# Nanobody changes against a DUF4303 domain-containing protein

Target, from Pectobacteriaceae: MINLNIDRVASCFVRQIERAASVFSSHAENREVYAFCLDLDIENGGCRVSWNTQEAFDATLAEYRQQENRHSALDIDSVSGIKYNSGDFSFHLDELDDDDDGLAQALGDIMDQLGALYGEKGAEFYQQYYQSVVEKEIVSCAAGAIRQAQTALARFNQHADFIAFVTLHDADDDRLLSIMRQTVDDALLAKIFS

Starting nanobody: QVQLQESGGGLVQAGGSLRLSCAASGTTFKLNIMGWYRQAPGKERELVAGIGRIGGANYADSVKSRFTISRDNAKNTVYLQMNSLKPEDTAVYYCAAARSYLKGFQYWGQGTQVTVSS

Here is the predicted structure of the unmutated complex.
Amino acid sequence: MINLNIDRVASCFVRQIERAASVFSSHAENREVYAFCLDLDIENGGCRVSWNTQEAFDATLAEYRQQENRHSALDIDSVSGIKYNSGDFSFHLDELDDDDDGLAQALGDIMDQLGALYGEKGAEFYQQYYQSVVEKEIVSCAAGAIRQAQTALARFNQHADFIAFVTLHDADDDRLLSIMRQTVDDALLAKIFS
Amino acid sequence: QVQLQESGGGLVQAGGSLRLSCAASGTTFKLNIMGWYRQAPGKERELVAGIGRIGGANYADSVKSRFTISRDNAKNTVYLQMNSLKPEDTAVYYCAAARSYLKGFQYWGQGTQVTVSS
């Protein structure tokens, strides 16, 4: 029904990973990188590429602990906790120039095709098709790009427990773990999130 | 915050044409899906046409082939070209903006009246 053009999308994700690796490979802080993330914003045609080092995480945690004036505990170690939440990572790939962002065009084509069915098929069809087809395939595609781009990822000086993963906005922890399993061994996930 | 202002409504004879415009301010227009809705007296508001970030359009069955939605990202403006107008097209037409269809349209204009007389 909708042409996802998965090869085009996959190529865009691989280029994003390669660009992040190129930018960071000679960076002075390239050591003990423990996480790399493709944080998908499919609806808006985007992906935030983020990564973090042990030293940067320690600094972020120290800042949270200094700012904590209330009695609530910090969530550090869960799937959505400070350590693996891409929003708390210190390193991000800068936004591409508008006309060179092949991913935005590729995802935009998909979302416009689905949007073209909205008037005929309605909101329920749109929501179900997005969740069960588009989101699923694009997540799988991004995970495949991570598996394909291991040579590029090796340019990060990795922590022993380094993980590279895909994440989504507004997904619960079970959904996030399910997606992480597409690129991270179950044994390592059990070690990190036990 | 997004502000939407419709214009171009008015009275027209059946078979005639009108072009509605919707100017957007206070947002990054190119990141939004834009839409036109209409509401006739005593009826629920209905989607007339929508347009995606890169120009993919959709239409309600009742207006297909007669109406054309378009956008000009440089002017932060969306248009509805309405041809072959019928008395049943009489309604208040609203411009709307959303990030996607999934969460529904969050931003609405005040509306512009279109009246098609026989």
């Amino acid at each position: 029904m909708i042409n996802l053009n998965i090869d085009r999308v996959a190529s865009c994700f691989v280029r994003q990973i390669e660009r992040a690796a190129s930018v960071f490979s000679s960076h002075a802080e390239n050591r003990e990188v423990y996480a790399f993330c493709l944080d998908l914003d499919i609806e808006n045609g985007g992906c935030r590429v983020s990564w973090n080092t042990q030293e940067a995480f320690d600094a972020t945690l120290a800042e949270y602990r200094q700012q904590e004036n209330r009695h609530s505990a910090l969530d550090i170690d869960s799937v959505s906790g400070i350590k693996y939440n891409s929003g708390d990572f210190s390193f991000h790939l800068d936004e591409l120039d508008d006309d060179d962002d092949g991913l935005a065009q590729a995802l935009g084509d998909i979302m416009d095709q689905l949007g073209a069915l909205y008037g005929e098929k309605g909101a329920e069809f749109y929501q179900q098709y997005y969740q069960s087809v588009v989101e699923k395939e694009i997540v799988s595609c991004a995970a495949g790009a991570i598996r394909q781009a291991q040579t590029a990822l090796a340019r990060f000086n990795q922590h022993a427990d380094f993980i590279a993963f895909v994440t989504l906005h507004d997904a619960d922890d079970d959904r996030l773990l399910s997606i992480m399993r597409q690129t991270v061994d179950d044994a390592l996930l059990a070690k990190i999130f036990s | 915050q997004v502000q939407l202002q419709e214009s171009g409504g008015g009275l027209v004879q059946a078979g005639g044409s009108l072009r509605l415009s919707c100017a957007a301010s206070g947002t990054t227009f190119k990141l939004n899906i834009m839409g036109w809705y209409r509401q006739a007296p005593g009826k629920e508001r209905e989607l007339v046409a929508g347009i995606g970030r890169i120009g993919g359009a959709n239409y309600a069955d009742s207006v297909k082939s007669r109406f054309t939605i378009s956008r000009d990202n440089a002017k932060n403006t969306v248009y509805l070209q309405m041809n072959s107008l019928k008395p049943e097209d009489t309604a208040v037409y609203y411009c709307a903006a959303a990030r996607s269809y999934l969460k529904g349209f969050q931003y609405w204009g005040q509306g512009t009246q279109v009246t098609v007389s026989s």

The target site comprised helical residues M111, D112, L114, G115, A116, Y118, G119, Y126, Q127 and Y130, strand residues D41 and G46, and loop residues E43, N44, H169 and D170. Numbering runs sequentially along each chain rather than following an antibody scheme.

All structures and outcomes here were computed, and no affinity was measured. Each mutant was built on and compared with the incumbent, the best design so far. Changes always refer to the nanobody.

## S100T and F105W

S100T and F105W, both in CDR3, left predicted binding about the same. Neither the start nor this mutant could be placed reliably on the target, and the start remained the incumbent.

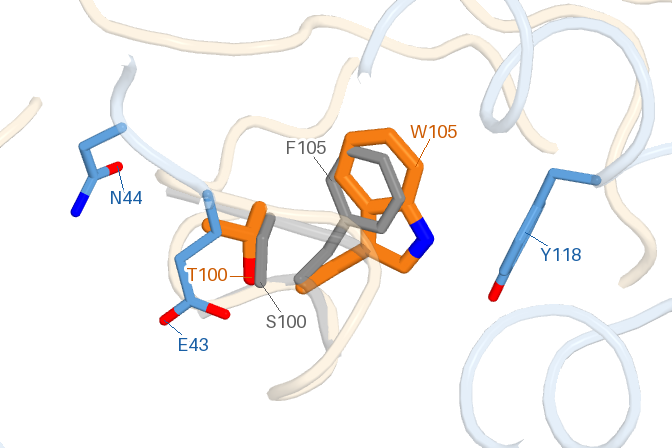
S100T and F105W near target E43, N44 and Y118, with old side chains gray, new ones orange and target residues blue. These views use one predicted model apiece and draw its polar contacts as dashes; the text follows the consensus of the predictions, so the two can differ.

## G56Q, A57I and Y101F

G56Q and A57I in CDR2, with Y101F in CDR3, were predicted to weaken binding. They added bulk to one loop and removed a hydroxyl from the other, but no dependable model showed which mattered. They were dropped.

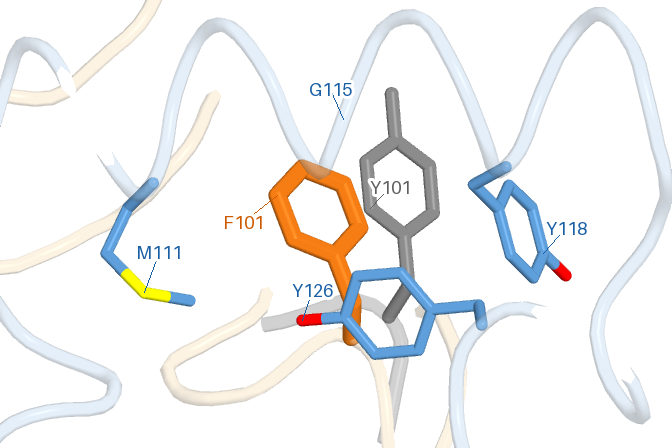
Y101F near target M111, G115, Y118 and Y126.

## L31H, L102Y and K103S

Combining L31H in CDR1 with L102Y and K103S in CDR3 was expected to hurt. The binding geometry stayed uncertain, leaving the loss unexplained, and the start was kept.

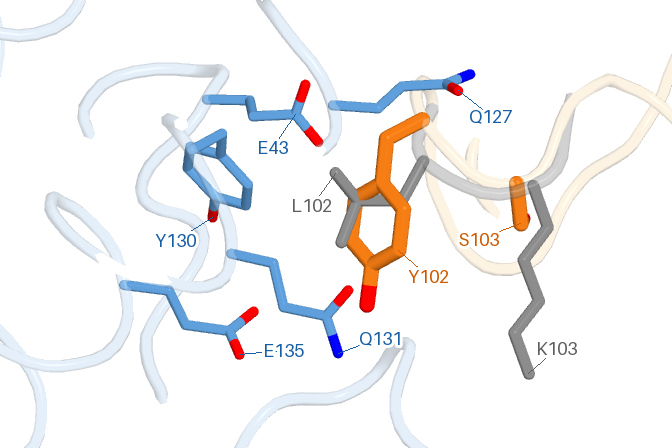
L102Y and K103S near target E43, Q127 and Y130, with the old binder overlaid on the new pose.

## L102S

L102S alone was predicted to impair binding. This small polar replacement for a CDR3 leucine gave no trustworthy contacts to interpret and was set aside.

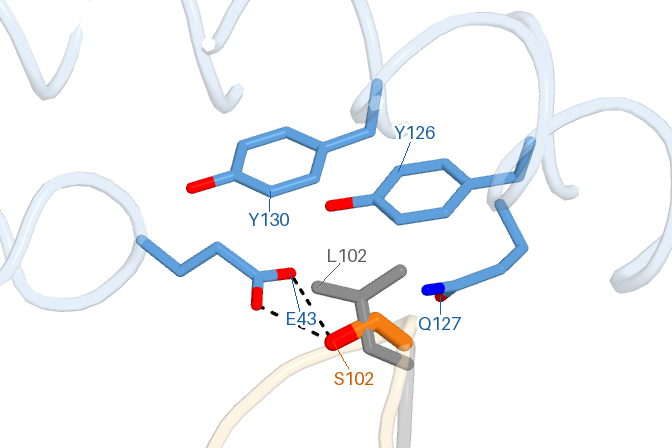
L102S near target E43, Y126, Q127 and Y130.

## I54N, S100T and L102S

With I54N in CDR2 and S100T and L102S in CDR3, the modelled interface improved greatly. A credible pose emerged, and this mutant became the incumbent.

Nanobody N54 lay against target G108 and hydrogen-bonded to D109 and the Q105 backbone, while its own backbone bonded to D112. In CDR3, T100 rested on target E43, and S102 hydrogen-bonded to Q127 and, through both backbone and side chain, to E43. Small polar groups plausibly suited these acidic surfaces. Since L102S alone had been expected to hurt and I54N was never tested alone, credit belonged to the combination.

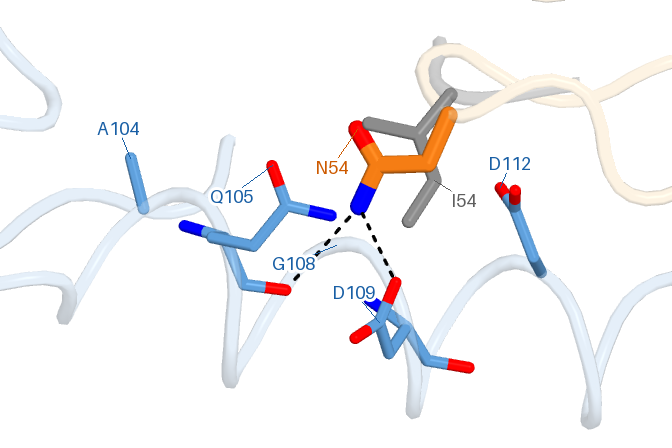
I54N near target Q105, G108, D109 and D112.

## G52S and F105M

G52S in CDR2 and F105M in CDR3 were expected to reduce affinity sharply. Nanobody G52 had only grazed target D112, and F105 had leaned on target Y118; the mutant had no reliable placement. Crowding at 52 or losing the ring at 105 might have been responsible. Both were discarded.

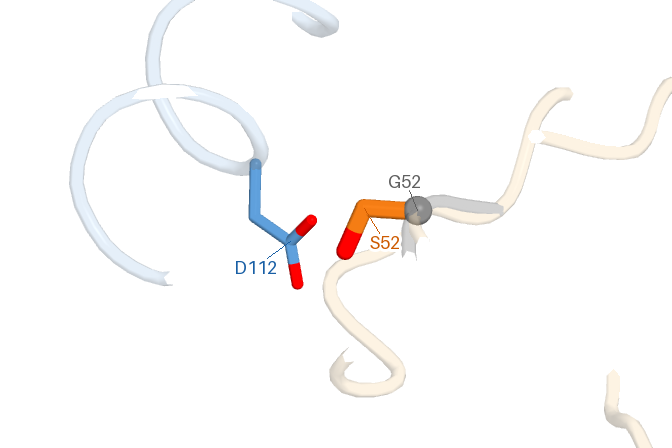
G52S near target D112, with the mutant overlaid on the earlier pose.

## N58F and F105W

N58F in CDR2, paired with F105W, was predicted to strengthen binding, and both were carried forward. Nanobody N58 had touched target G115 and A116, whereas F58 also reached Y118 and G119. Glycines leave a helix face exposed, which probably suited a flat ring. Nanobody W105 kept the packing on target Y118 and added a hydrogen bond, something an indole can donate and a phenyl ring cannot. Their separate contributions were unresolved.

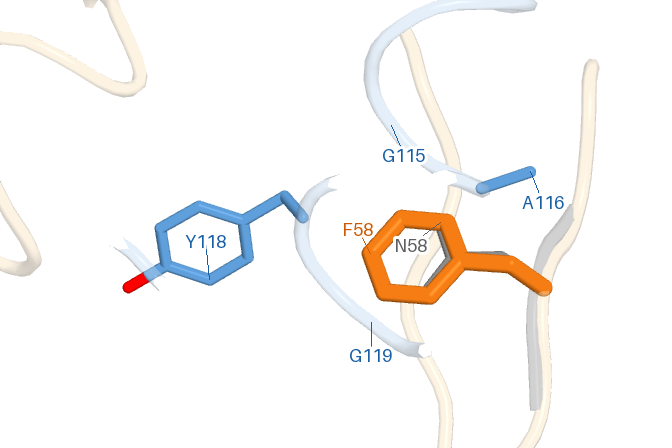
N58F near target G115, A116, Y118 and G119.

## G55N, F58N and W105F

The modelled interface deteriorated with G55N in CDR2 and the reversions F58N and W105F. Nanobody N55 retained glycine's backbone hydrogen bond to target D112. However, N58 no longer reached target Y118 or G119, and F105 lost the hydrogen bond to Y118. This supported the F58 and W105 pair, though G55N may have contributed. The incumbent stood.

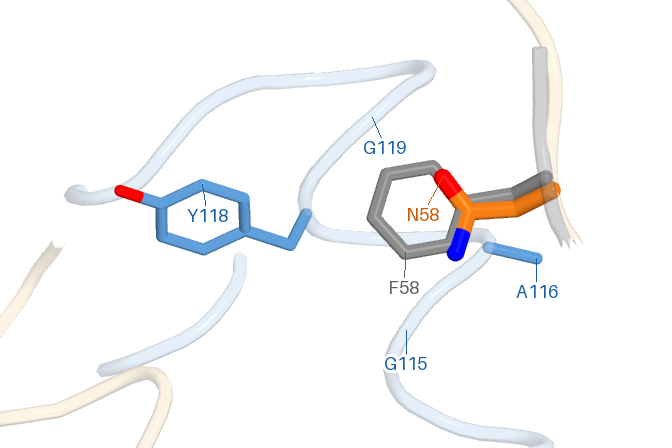
F58N near target G115, A116, Y118 and G119.

## T100Y and Y101K

T100Y and Y101K in CDR3 were predicted to impair binding severely and were rejected. Nanobody T100 had sat against target E43, and Y101 against G115, Y118 and Y126. The mutant could not be positioned with confidence, perhaps because tyrosine crowded position 100 or lysine poorly replaced a ring among aromatic neighbours.

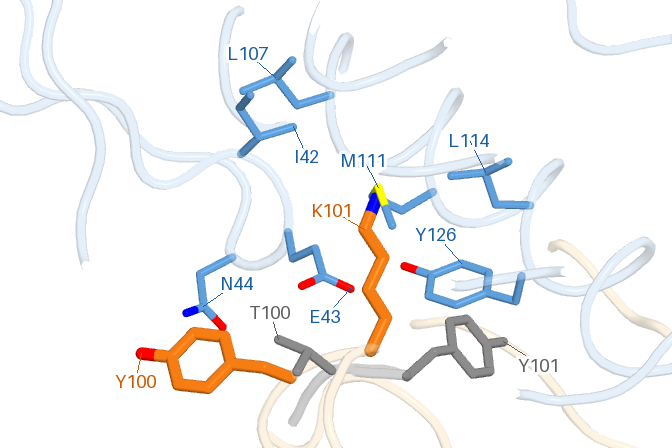
T100Y and Y101K near target E43, N44, L114 and Y126, with the mutant overlaid on the earlier pose.

## G52E and Y101G

A large drop in affinity was expected from G52E and Y101G. No convincing pose remained, and neither was kept. Glutamate put a negative charge where nanobody G52 had brushed target D112, while glycine removed the ring that met target G115, Y118 and Y126. Either could have been costly.

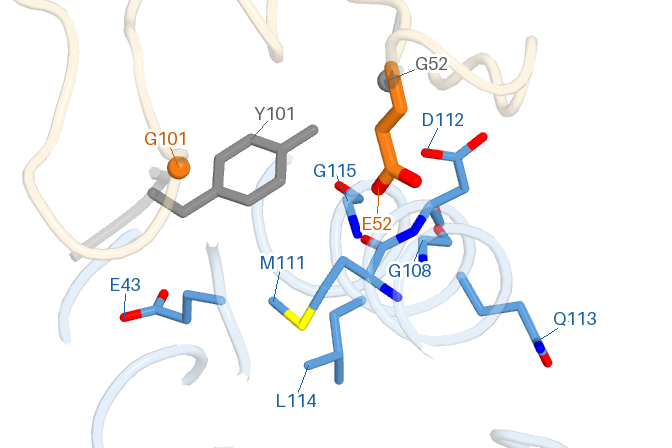
G52E and Y101G near target E43, D112, L114 and G115, with the mutant overlaid on the earlier pose.

## G52N

G52N on its own was expected to enhance affinity, making this mutant the incumbent. Where glycine had scarcely reached target D112, asparagine hydrogen-bonded to it and packed against M111. A neutral amide seemed well matched to an acid beside a hydrophobic residue.

The pose also shifted, so the gain may not have been purely local. Nanobody N32 now met target N44, framework Y37 hydrogen-bonded to target Y118, and N54 reached target M111. Framework L47 left target G119, and nanobody R53 lost hydrogen bonds to target D112 and the E43 backbone.

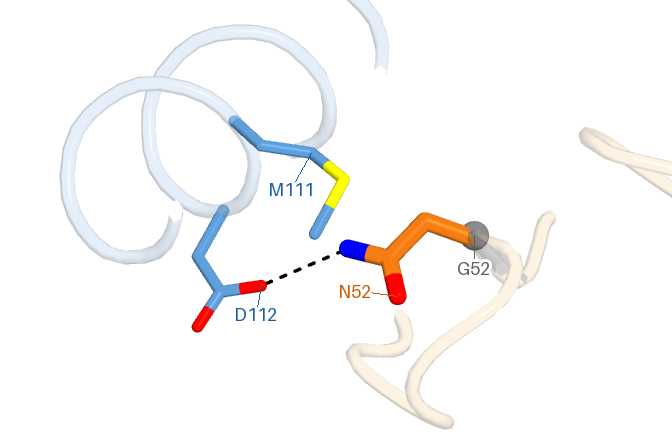
G52N near target M111 and D112, with the old binder overlaid on the new pose.

## N52D, F58Y and Y101S

Together, N52D, F58Y and Y101S were predicted to weaken binding greatly. They left no dependable pose and were dropped. Aspartate replaced the amide that bonded to target D112 and touched M111, possibly causing repulsion. F58Y added a hydroxyl to the ring covering target G115, Y118 and G119. Y101S removed the ring packed against target G115, Y118 and Y126, at a position whose backbone had bonded to E43. Blame could not be apportioned.

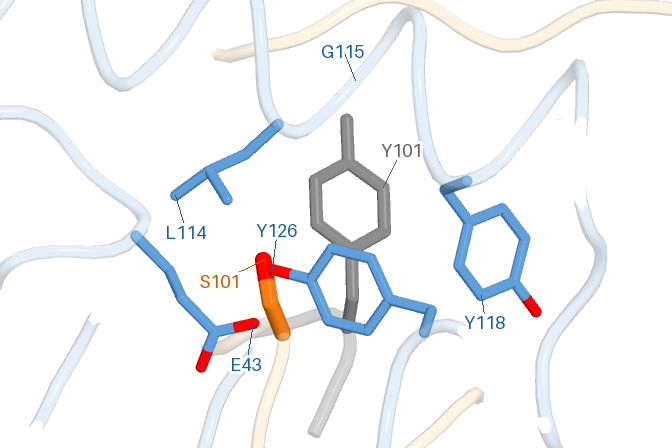
Y101S near target E43, G115, Y118 and Y126, with the mutant overlaid on the earlier pose.

## T100S and S102P

Under T100S and S102P, the modelled interface deteriorated drastically, so the incumbent stayed. Nanobody T100 had packed on target E43, while S102 had hydrogen-bonded to E43 through backbone and side chain and touched Y130. Proline lacks both the backbone NH and the hydroxyl, which could explain why the pose became uncertain, although losing threonine's methyl may also have mattered.

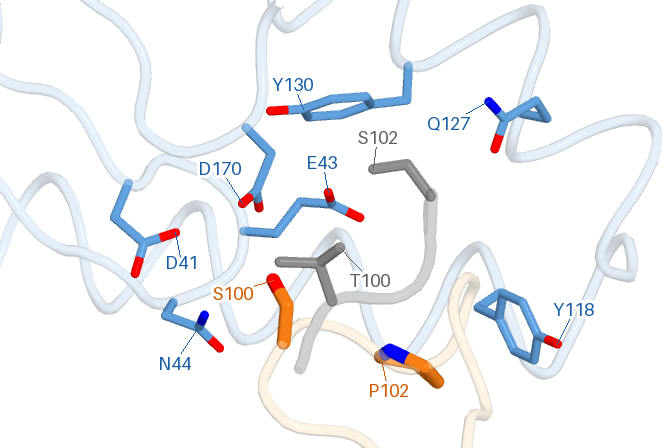
T100S and S102P near target E43, Q127 and Y130, with the mutant overlaid on the earlier pose.

## N54L

N54L made little difference to predicted binding and was not adopted. Both asparagine and leucine rested against target M111, suggesting that this CDR2 position did not need an amide in the shifted pose.

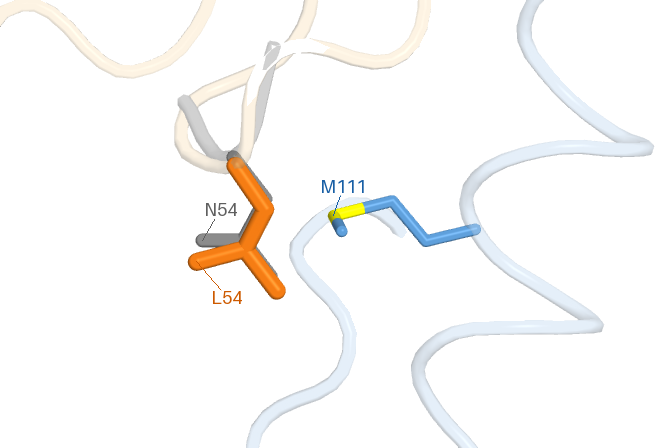
N54L near target M111.

## N52S

N52S alone was expected to hurt badly and was rejected. Nanobody N52 had engaged target M111 and D112, but the serine mutant had no credible placement. Serine may have been too short to do both jobs. Lost contacts were only a partial explanation, since glycine here had supported a pose.

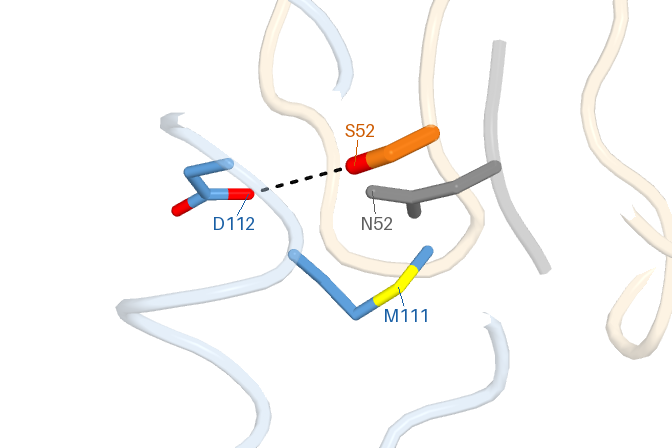
N52S near target M111 and D112.

## What the target wants

The best design carried G52N, I54N, N58F, S100T, L102S and F105W. It had a confidently modelled interface and was predicted to bind far better than the start.

Final nanobody: QVQLQESGGGLVQAGGSLRLSCAASGTTFKLNIMGWYRQAPGKERELVAGINRNGGAFYADSVKSRFTISRDNAKNTVYLQMNSLKPEDTAVYYCAAARTYSKGWQYWGQGTQVTVSS

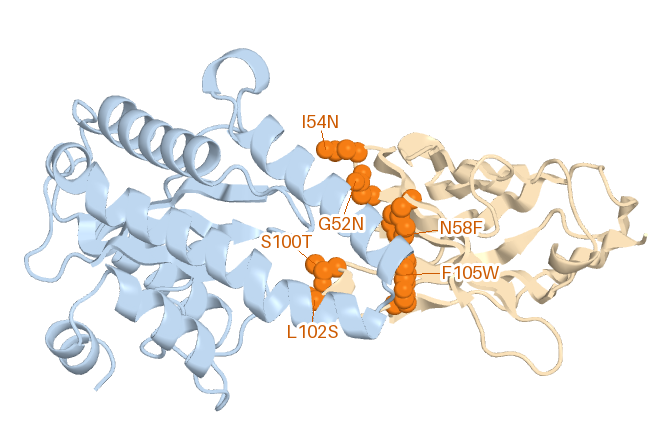
The final complex, with the target pale blue, the binder pale orange and side chains that differ from the start as orange spheres.

The predictions favored a neutral amide at nanobody position 52, against target M111 and D112, the clearest single-change preference. They also favored aromatics around target Y118: F58 over the helix glycines, Y101 reaching Y126, and W105 both packing and hydrogen-bonding. Beside target E43, they favored the small polar T100 and S102, with a free backbone NH at 102. Evidence for these aromatic and polar preferences came from combined changes. Position 54 accepted asparagine or leucine.

Nanobody R99 formed salt bridges with target D41 and D170, K103 touched target D170, R53 bonded to the target N44 backbone, and framework Y37 and L47 met target Y118. None was tested individually.

The predictions argued against serine at 52 and, less directly, against acids at 52, tyrosine at 100, losing the ring at 101, proline at 102 and methionine at 105.